# KTSC domain-containing protein: nanobody variants

Target, the KTSC domain-containing protein (bacterial): MERSPVSSSNVESVGYDEDSETLEVEFKNGTLYQYFDVPQSAFNGLVNADSVGGYLAENIKGVYRYSRV

Starting nanobody: QVQLVESGGGLVQAGGSLRLSCAASGSSFTIIAMGWYRQAPGKERELVAAIFEDGKEIYADSVKGRFTISRDNAKNTVYLQMNSLKPEDTAVYYCNFRVLQRSGSILYLKFYWGKGTPVTVSS

Computed backbone of the complex, before any changes:
Amino acid sequence: MERSPVSSSNVESVGYDEDSETLEVEFKNGTLYQYFDVPQSAFNGLVNADSVGGYLAENIKGVYRYSRV
Amino acid sequence: QVQLVESGGGLVQAGGSLRLSCAASGSSFTIIAMGWYRQAPGKERELVAAIFEDGKEIYADSVKGRFTISRDNAKNTVYLQMNSLKPEDTAVYYCNFRVLQRSGSILYLKFYWGKGTPVTVSS
């Protein structure tokens, strides 16, 4: 999916599809992950976080089902 | 498109106060953060204050207790109340809006900046 760049040491860009509630994360090492059933409030929190990687680890990874793309 | 209109800058004596405002106009966007940055001559642009959609506020240490950020969501407007101004606060102040815009079902993160409003604090 199309993504927006973010300022992070680990994350290159993030994208969100509101119809499918899918968050897509591109990491700086080139890997892509999709997280499913992610509410928009979690996406908003991620892009507003002081640490995008920290928010991802604490609030998204381990909470939502995901797949490597 | 989003357009930002700033106002409230000018010349003020040390110890004085100013209130900056910045209004967003346009359609098809959701604002998720609003903020103020400043840049003094020969220095890098720095964050002054920001307010997020959940109501969280952050401030630079140099302005805590003197500056207050607030918003009017109905008018898509952010304010910066600047009290106890010091010559060190002299800078061009820029508002910044972080927005989500839709293309189909995809949400795009966009940043919009004002043109800047000069603030001069004389001793």

The complexes described here are models, and each stated effect on binding is likewise a computed estimate of the interface, not a laboratory measurement.

## 1. Arg102Ala + Ile106Leu + Leu107Pro + Tyr108Leu

This variant changed four residues of the binder's CDR3 loop (numbering runs straight along each chain). The combination was predicted to be strongly deleterious, and the starting design remained the running best. In that design, binder Arg102 formed a salt bridge with target Glu18, Ile106 rested against target Met1 and Asp17, and Tyr108 hydrogen-bonded to target Glu2. Leu107 paired backbone to backbone with target Tyr16 and also touched Glu18 and Gln40. With all four replaced, the model could not place the binder reliably, so there were no new contacts to read. Proline lacks the backbone N-H of other residues, which may have hurt the pairing at 107, but the four effects cannot be separated.

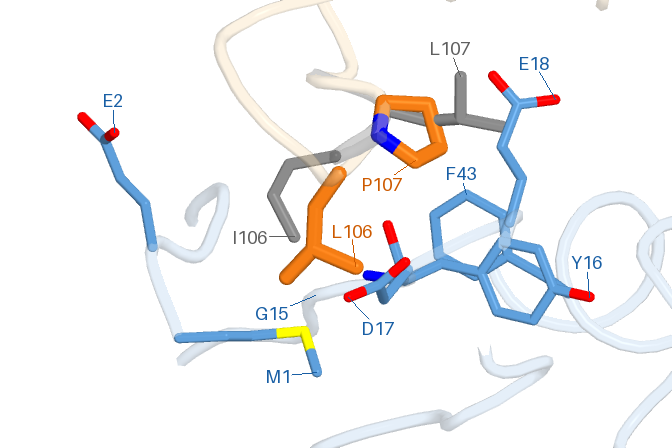
Close-up of Leu107Pro and Ile106Leu laid onto the earlier design's pose, with the old side chains in gray, the new ones in orange and target residues including Tyr16, Asp17, Glu18 and Phe43 in blue. The close-ups each come from a single predicted structure, whose polar contacts are dashed; the description keeps to bonds found in a majority of the models.

## 2. Tyr108Arg

Here a single CDR3 residue of the binder went from a neutral aromatic to a positively charged side chain. The substitution was predicted to be beneficial, and Tyr108Arg was carried forward into the running best. Tyr108 had hydrogen-bonded to target Glu2 and lain against it. Arg108 stayed against the same glutamate but met it with a salt bridge. The likely reason is charge: a positive side chain suits an acidic partner better than a neutral one does.

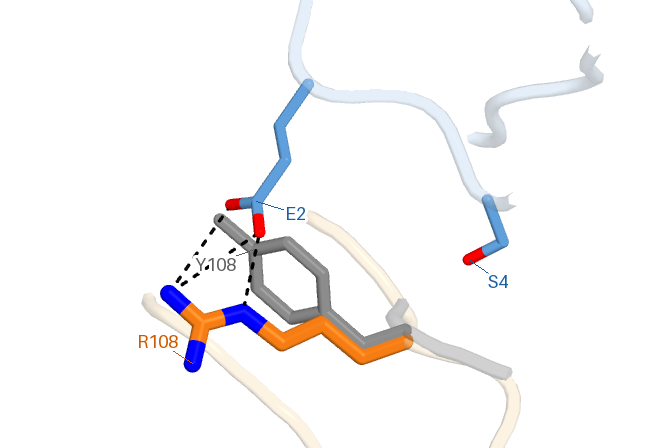
Close-up of Tyr108Arg beside target residues Glu2 and Ser4.

## 3. Leu107Ile

This variant exchanged one aliphatic side chain for another of the same size in the middle of the binder's CDR3. The calculation strongly disfavored it, and the running best was kept. Leu107 had paired through its backbone with target Tyr16, while its side chain lay against Tyr16, Glu18 and Gln40. With isoleucine the model no longer gave a trustworthy placement, so the contacts themselves do not explain the loss. Since both residues are equally greasy, the shape of the side chain, which branches closer to the backbone in isoleucine, may be what mattered.

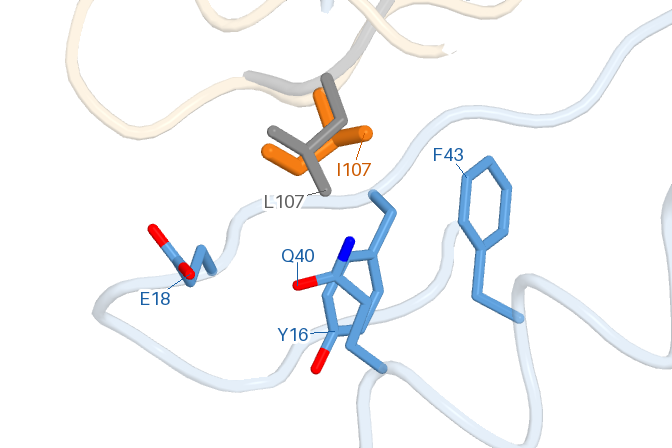
Close-up of Leu107Ile beside target residues Tyr16, Glu18, Gln40 and Phe43.

## 4. Phe52Val + Leu100Asn + Arg108His + Leu109Phe

One CDR2 residue and three CDR3 residues of the binder changed together. A large predicted loss followed, and none of the four was kept. Phe52 had lain against target Asn48; Val52 made no lasting contact. Leu100 had covered target Phe43, whereas Asn100 hydrogen-bonded to target Asn44 instead. His108 still reached Glu2, but without the salt bridge, and Phe109 kept the contacts of Leu109 with target Ser4 and Val47. Binder Arg98 also lost its hydrogen bond to Asn48. Less greasy surface at 52 and 100 may have contributed, though the variant does not show which substitution did the damage.

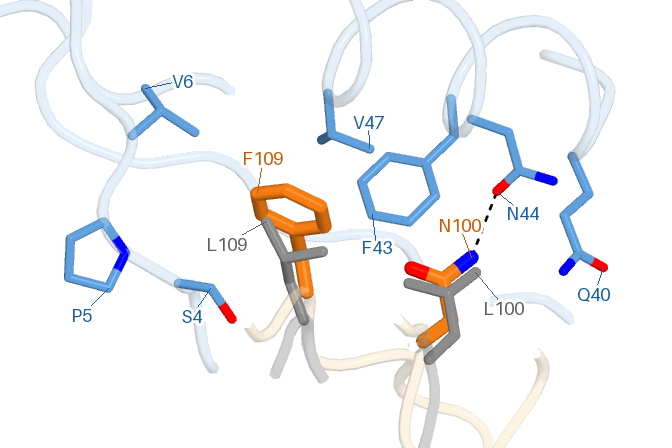
Close-up of Leu109Phe and Leu100Asn beside target residues including Ser4, Phe43, Asn44 and Val47.

## 5. Phe52Ser

This substitution tested the CDR2 position alone, trading a large aromatic ring for a small polar group. It was predicted to be deleterious, and Phe52 stayed in the running best. The phenylalanine had rested on target Asn48, while Ser52 made only slight contact there. Elsewhere, binder Arg98 lost its hydrogen bond to the same asparagine. The simplest inference is one of size: serine is too small to cover the surface that the ring had covered.

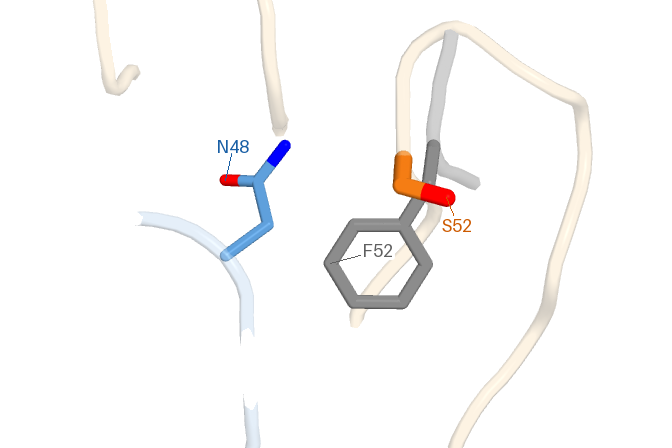
Close-up of Phe52Ser beside target residue Asn48.

## 6. Ser105Lys

A small polar residue in the binder's CDR3 was replaced by a long, positively charged one. On charge alone this might look attractive, because the target residues nearby are acidic. The calculation nevertheless disfavored it strongly, and Ser105 was retained. The serine had hydrogen-bonded to target Asp17, paired backbone to backbone with Glu18 and lain against Asp19. With Lys105 the model had no dependable position for the binder. Lysine's length may have been the problem at a spot where a small side chain sat close to the target.

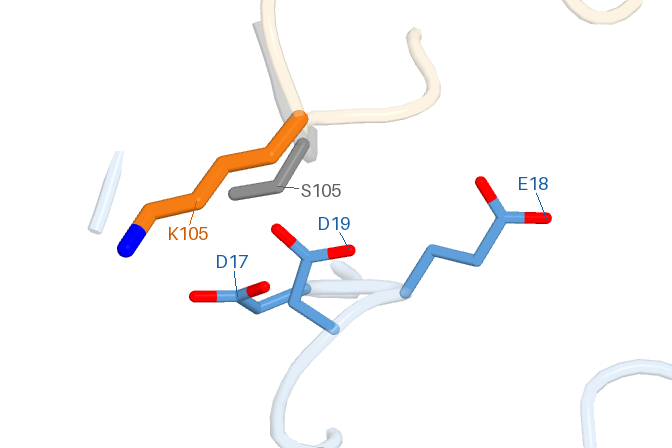
Close-up of Ser105Lys beside target residues Asp17, Glu18 and Asp19.

## 7. Phe52Asn

CDR2 position 52 of the binder was tried again, this time with a polar amide. The result was another predicted loss, plain rather than drastic, and Phe52 remained. As with serine, the new side chain only grazed target Asn48, where the phenylalanine had made firm contact. Binder Arg102 gained a salt bridge with target Asp19, yet the variant still fell behind the running best. Asparagine could in principle hydrogen-bond to Asn48, but no such bond appeared, so the lost aromatic bulk is the likelier explanation.

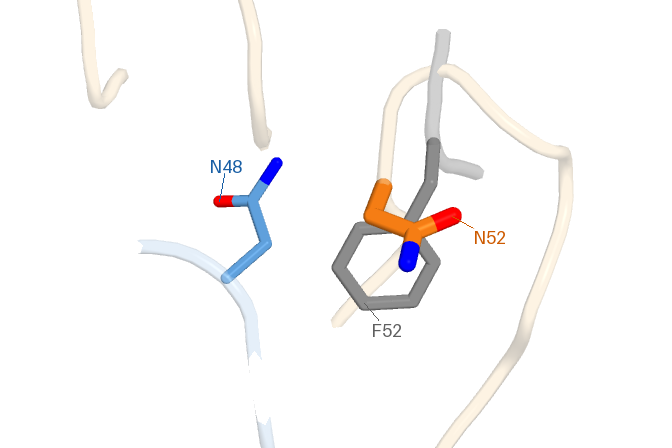
Close-up of Phe52Asn beside target residue Asn48.

## 8. Arg98Pro + Leu100Ile + Leu107Glu + Arg108Ile

Four CDR3 residues of the binder changed at once. The variant was predicted to be far worse than the running best, and all four substitutions were dropped. Arg98 had hydrogen-bonded to the backbone of target Val47 and to Asn48, Leu100 had covered Phe43, Leu107 had lain against Tyr16, Glu18 and Gln40, and Arg108 had held Glu2 through a salt bridge. None of these contacts could be followed afterwards, because the modelled pose was unreliable. Glu107 would have put a negative charge near target Glu18, a plausible source of repulsion, but its share of the loss is unknown.

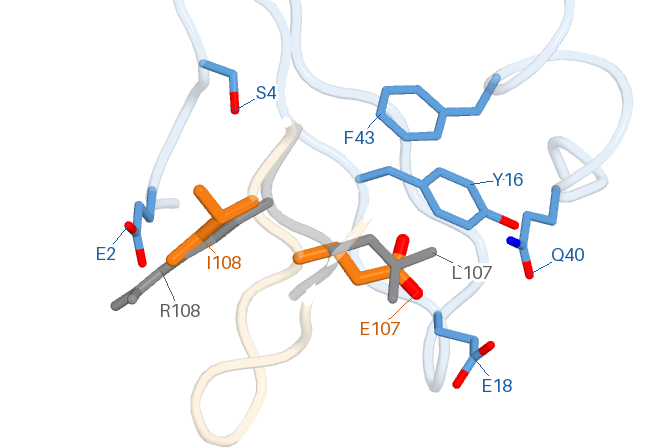
Close-up of Leu107Glu and Arg108Ile laid onto the earlier design's pose, beside target residues including Glu2, Tyr16, Glu18 and Phe43.

## 9. Ile106Thr

This variant replaced a greasy CDR3 side chain of the binder with a smaller, more polar one. It was predicted to be strongly deleterious, so Ile106 stayed. The isoleucine had lain firmly against target Met1 and Asp17. Thr106 remained in the same neighborhood, near Met1, Glu2, Tyr16 and Asp17, but touched them only lightly. Binder Ser103 picked up a hydrogen bond to target Glu2, which did not make up the difference. The loss of greasy surface is the probable cause.

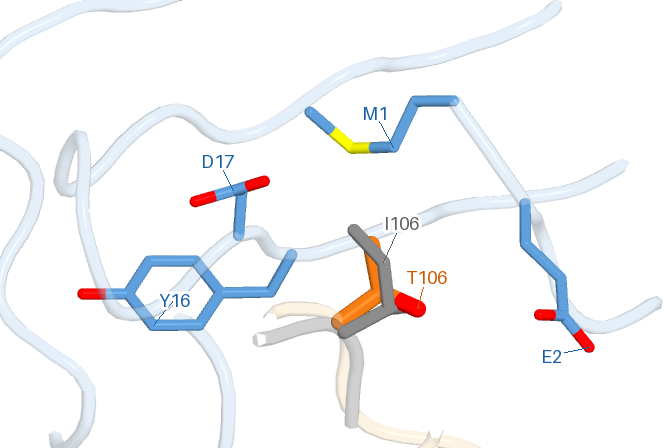
Close-up of Ile106Thr beside target residues Met1, Glu2, Tyr16 and Asp17.

## 10. Glu53Gln

In the binder's CDR2, an acidic side chain gave way to its neutral counterpart of nearly the same size. The substitution was predicted to be beneficial and joined Tyr108Arg in the running best. Glu53 had hydrogen-bonded to target Asn44, whereas Gln53 only brushed Asn48, so the direct contact became weaker. The whole pose shifted, however. Binder Lys56 formed a salt bridge with target Asp50, Arg98 hydrogen-bonded to the backbone of Ala49, and Ile32 moved onto Val47, while Phe52 left Asn48. Removing a negative charge from a binder that faces an acidic target may have helped.

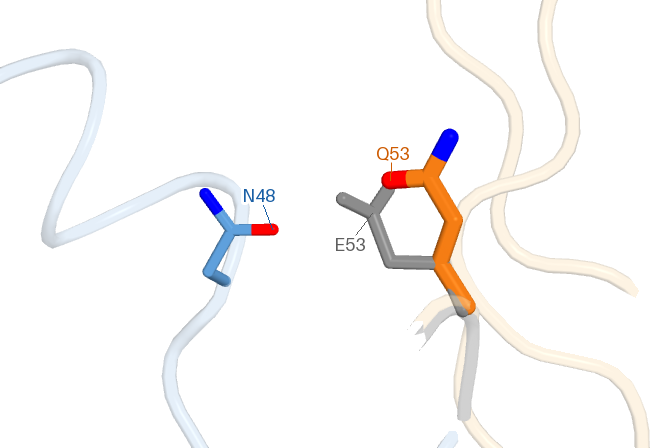
Close-up of Glu53Gln beside target residue Asn48, with the old binder laid onto the new pose.

## 11. Arg98Gly

This variant removed an entire side chain near the start of the binder's CDR3. The calculation strongly disfavored it, and Arg98 was kept. In the shifted pose, the arginine side chain had hydrogen-bonded to the backbone of target Pro5, Val6, Val47 and Ala49, and had also lain against Val6. Gly98 held on to nothing. Binder Arg108 gained a salt bridge with target Glu24 and a hydrogen bond to Ser13, but Lys56 lost its salt bridge with Asp50. Glycine has no side chain with which to replace the arginine's hydrogen bonds, which probably accounts for the loss.

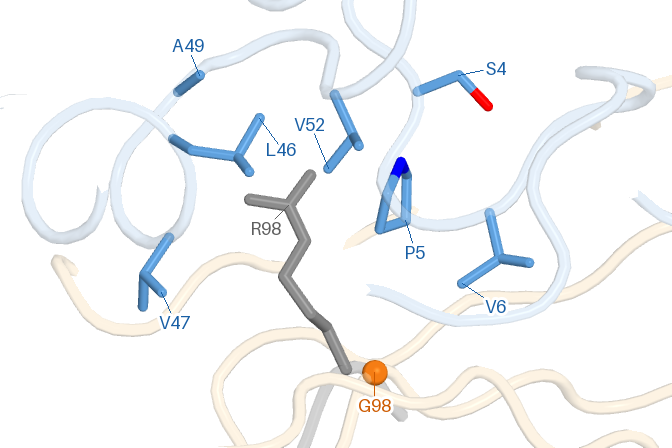
Close-up of Arg98Gly beside target residues including Pro5, Val6, Val47 and Ala49.

## 12. Leu109Pro

Toward the end of the binder's CDR3, a leucine was replaced by proline. A large predicted loss resulted, and Leu109 remained. It had paired backbone to backbone with target Val14 and covered Val47. Pro109 still touched Val14 and Val47, but its backbone hydrogen bond now went to Ser4, and the pose shifted. The hydrogen bond from Arg98 to the Val47 backbone and the salt bridge between Lys56 and Asp50 both disappeared. Proline's missing N-H probably made the original pairing harder to keep.

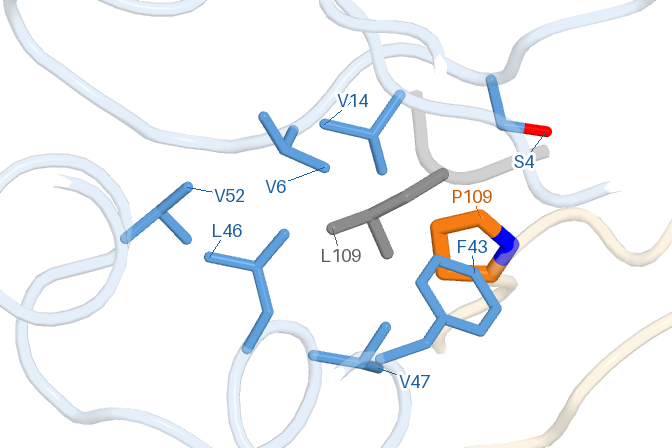
Close-up of Leu109Pro beside target residues including Ser4, Val14, Phe43 and Val47.

## 13. Ile32Tyr

In the binder's CDR1, an aliphatic side chain became a larger aromatic one. The substitution was predicted to be neutral, so the running best was left unchanged, with Ile32 in place. Ile32 had rested on target Val47, and Tyr32 covered both Val47 and Asn48. Phe52 moved onto target Asp50 and Asn96 hydrogen-bonded to Ser7, while Leu100 let go of Val47. The extra contact from the larger ring may simply have been offset by that loss.

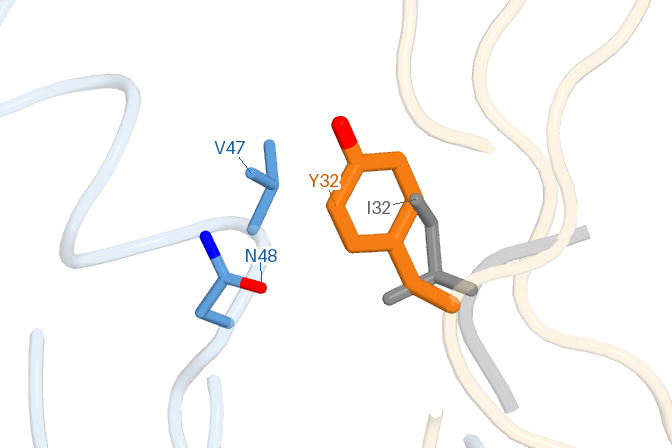
Close-up of Ile32Tyr beside target residues Val47 and Asn48.

## 14. Asn96Thr + Phe97Tyr + Arg108Thr + Lys110Leu

Four CDR3 residues of the binder changed together, including the arginine introduced earlier at 108. The set was predicted to be beneficial, and all four substitutions were carried forward. Asn96 had lain against target Val6 and hydrogen-bonded to the Ser7 backbone; Thr96 kept only the first contact. The other three positions touched the target lightly both before and after. In the shifted pose Arg108 no longer held Glu2, so its charge probably had little left to do. Binder Tyr37 gained a hydrogen bond to the Pro5 backbone, but the contacts do not fully explain the gain, nor do they single out one substitution.

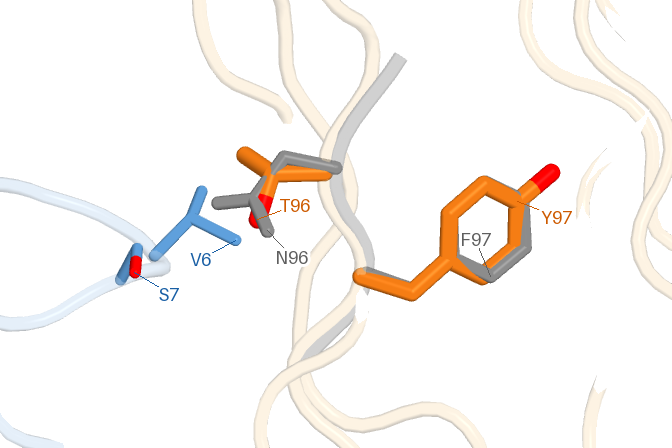
Close-up of Asn96Thr and Phe97Tyr beside target residues Val6 and Ser7.

## 15. Ala33Val + Arg102Asp + Leu107Phe + Leu109Val

One CDR1 residue and three CDR3 residues of the binder were altered. The variant was predicted to be far worse, and the running best stood. Phe107 and Val109 largely kept the contacts of the leucines they replaced, including the backbone pairing with target Tyr16 and Val14. Val33, in contrast, lost Ala33's contact with Val6, and Asp102 lost the salt bridge that Arg102 had made with Glu18. Placing a negative charge near that glutamate is a likely contributor, though the other substitutions may also have counted.

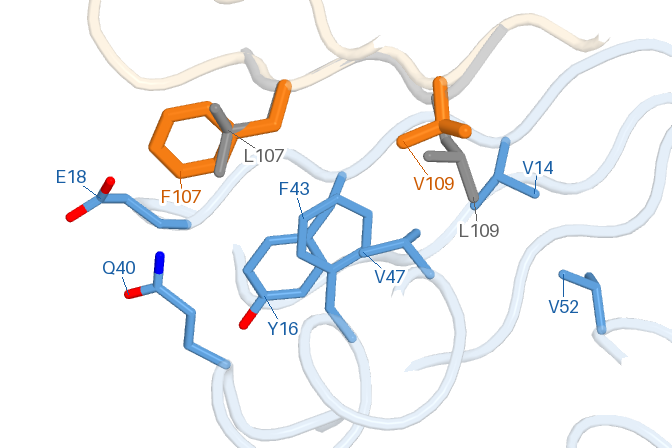
Close-up of Leu107Phe and Leu109Val beside target residues including Val14, Tyr16, Phe43 and Val47.

## 16. Leu100Phe

A leucine in the binder's CDR3 was enlarged to an aromatic ring. The calculation strongly disfavored the substitution, and Leu100 was retained. Leu100 had rested on target Phe43, and Phe100 covered both Phe43 and Val47. That local gain came with losses elsewhere: binder Tyr37 gave up its hydrogen bond to Ser4, and Arg98 its hydrogen bond to the Asp50 backbone. The bulkier ring may have disturbed these neighbors, although the contacts alone hardly account for so large an effect.

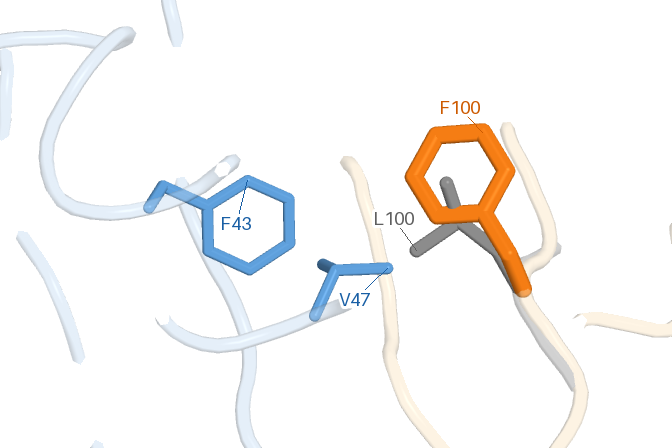
Close-up of Leu100Phe beside target residues Phe43 and Val47.

## The overall best

The best design overall was the one reached with variant 14. Relative to the start it carried Glu53Gln, Asn96Thr, Phe97Tyr, Tyr108Thr and Lys110Leu, and it was predicted to be far better than the starting nanobody.

Final nanobody: QVQLVESGGGLVQAGGSLRLSCAASGSSFTIIAMGWYRQAPGKERELVAAIFQDGKEIYADSVKGRFTISRDNAKNTVYLQMNSLKPEDTAVYYCTYRVLQRSGSILTLLFYWGKGTPVTVSS

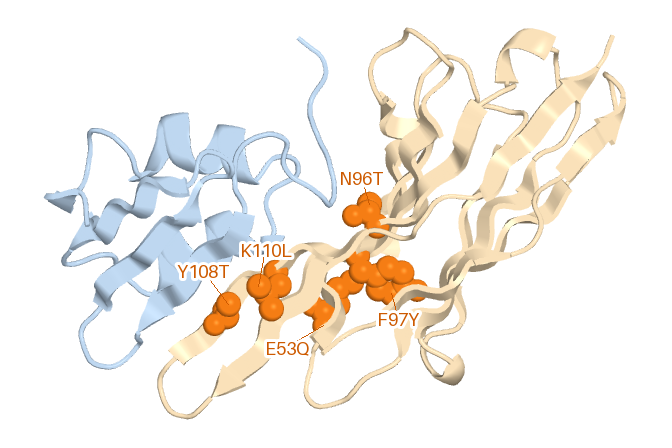
The whole final complex, with the target in pale blue, the binder in pale orange and the side chains that differ from the start as orange spheres.

## What this target wants from a binder

The predictions favor a CDR3 that pairs through its backbone with target Tyr16, Glu18 and Val14, using binder residues 107, 105 and 109. Leucine was the best residue tried at 107, where even isoleucine failed. It was also best at 109, where proline alone was costly, and at 100, where phenylalanine alone was. Position 106 favored greasy isoleucine over threonine, and 105 favored small serine over lysine.

Arg98 needs its long, hydrogen-bonding side chain to reach the target's backbone around Val6 and Val47 to Asp50; glycine there was very costly. The target's acidic residues suit positive partners, as in the modelled pairs Arg102 with Glu18 and Lys56 with Asp50. Still, Arg102 was only ever changed alongside other residues, and Lys56 was never tested. Lys105 showed that a positive charge does not help everywhere.

In CDR2, neutral glutamine was favored over glutamate at 53. Phenylalanine beat serine and asparagine at 52, but only in the pose that preceded Glu53Gln. Position 32 tolerated either isoleucine or tyrosine. The substitutions at 96, 97, 108 and 110 were favored as a set, so their separate worth remains open.

What the predictions advise against is proline at 109, loss of the side chain at 98, polar replacement of Ile106, and swapping the central leucines for residues that merely look similar or larger.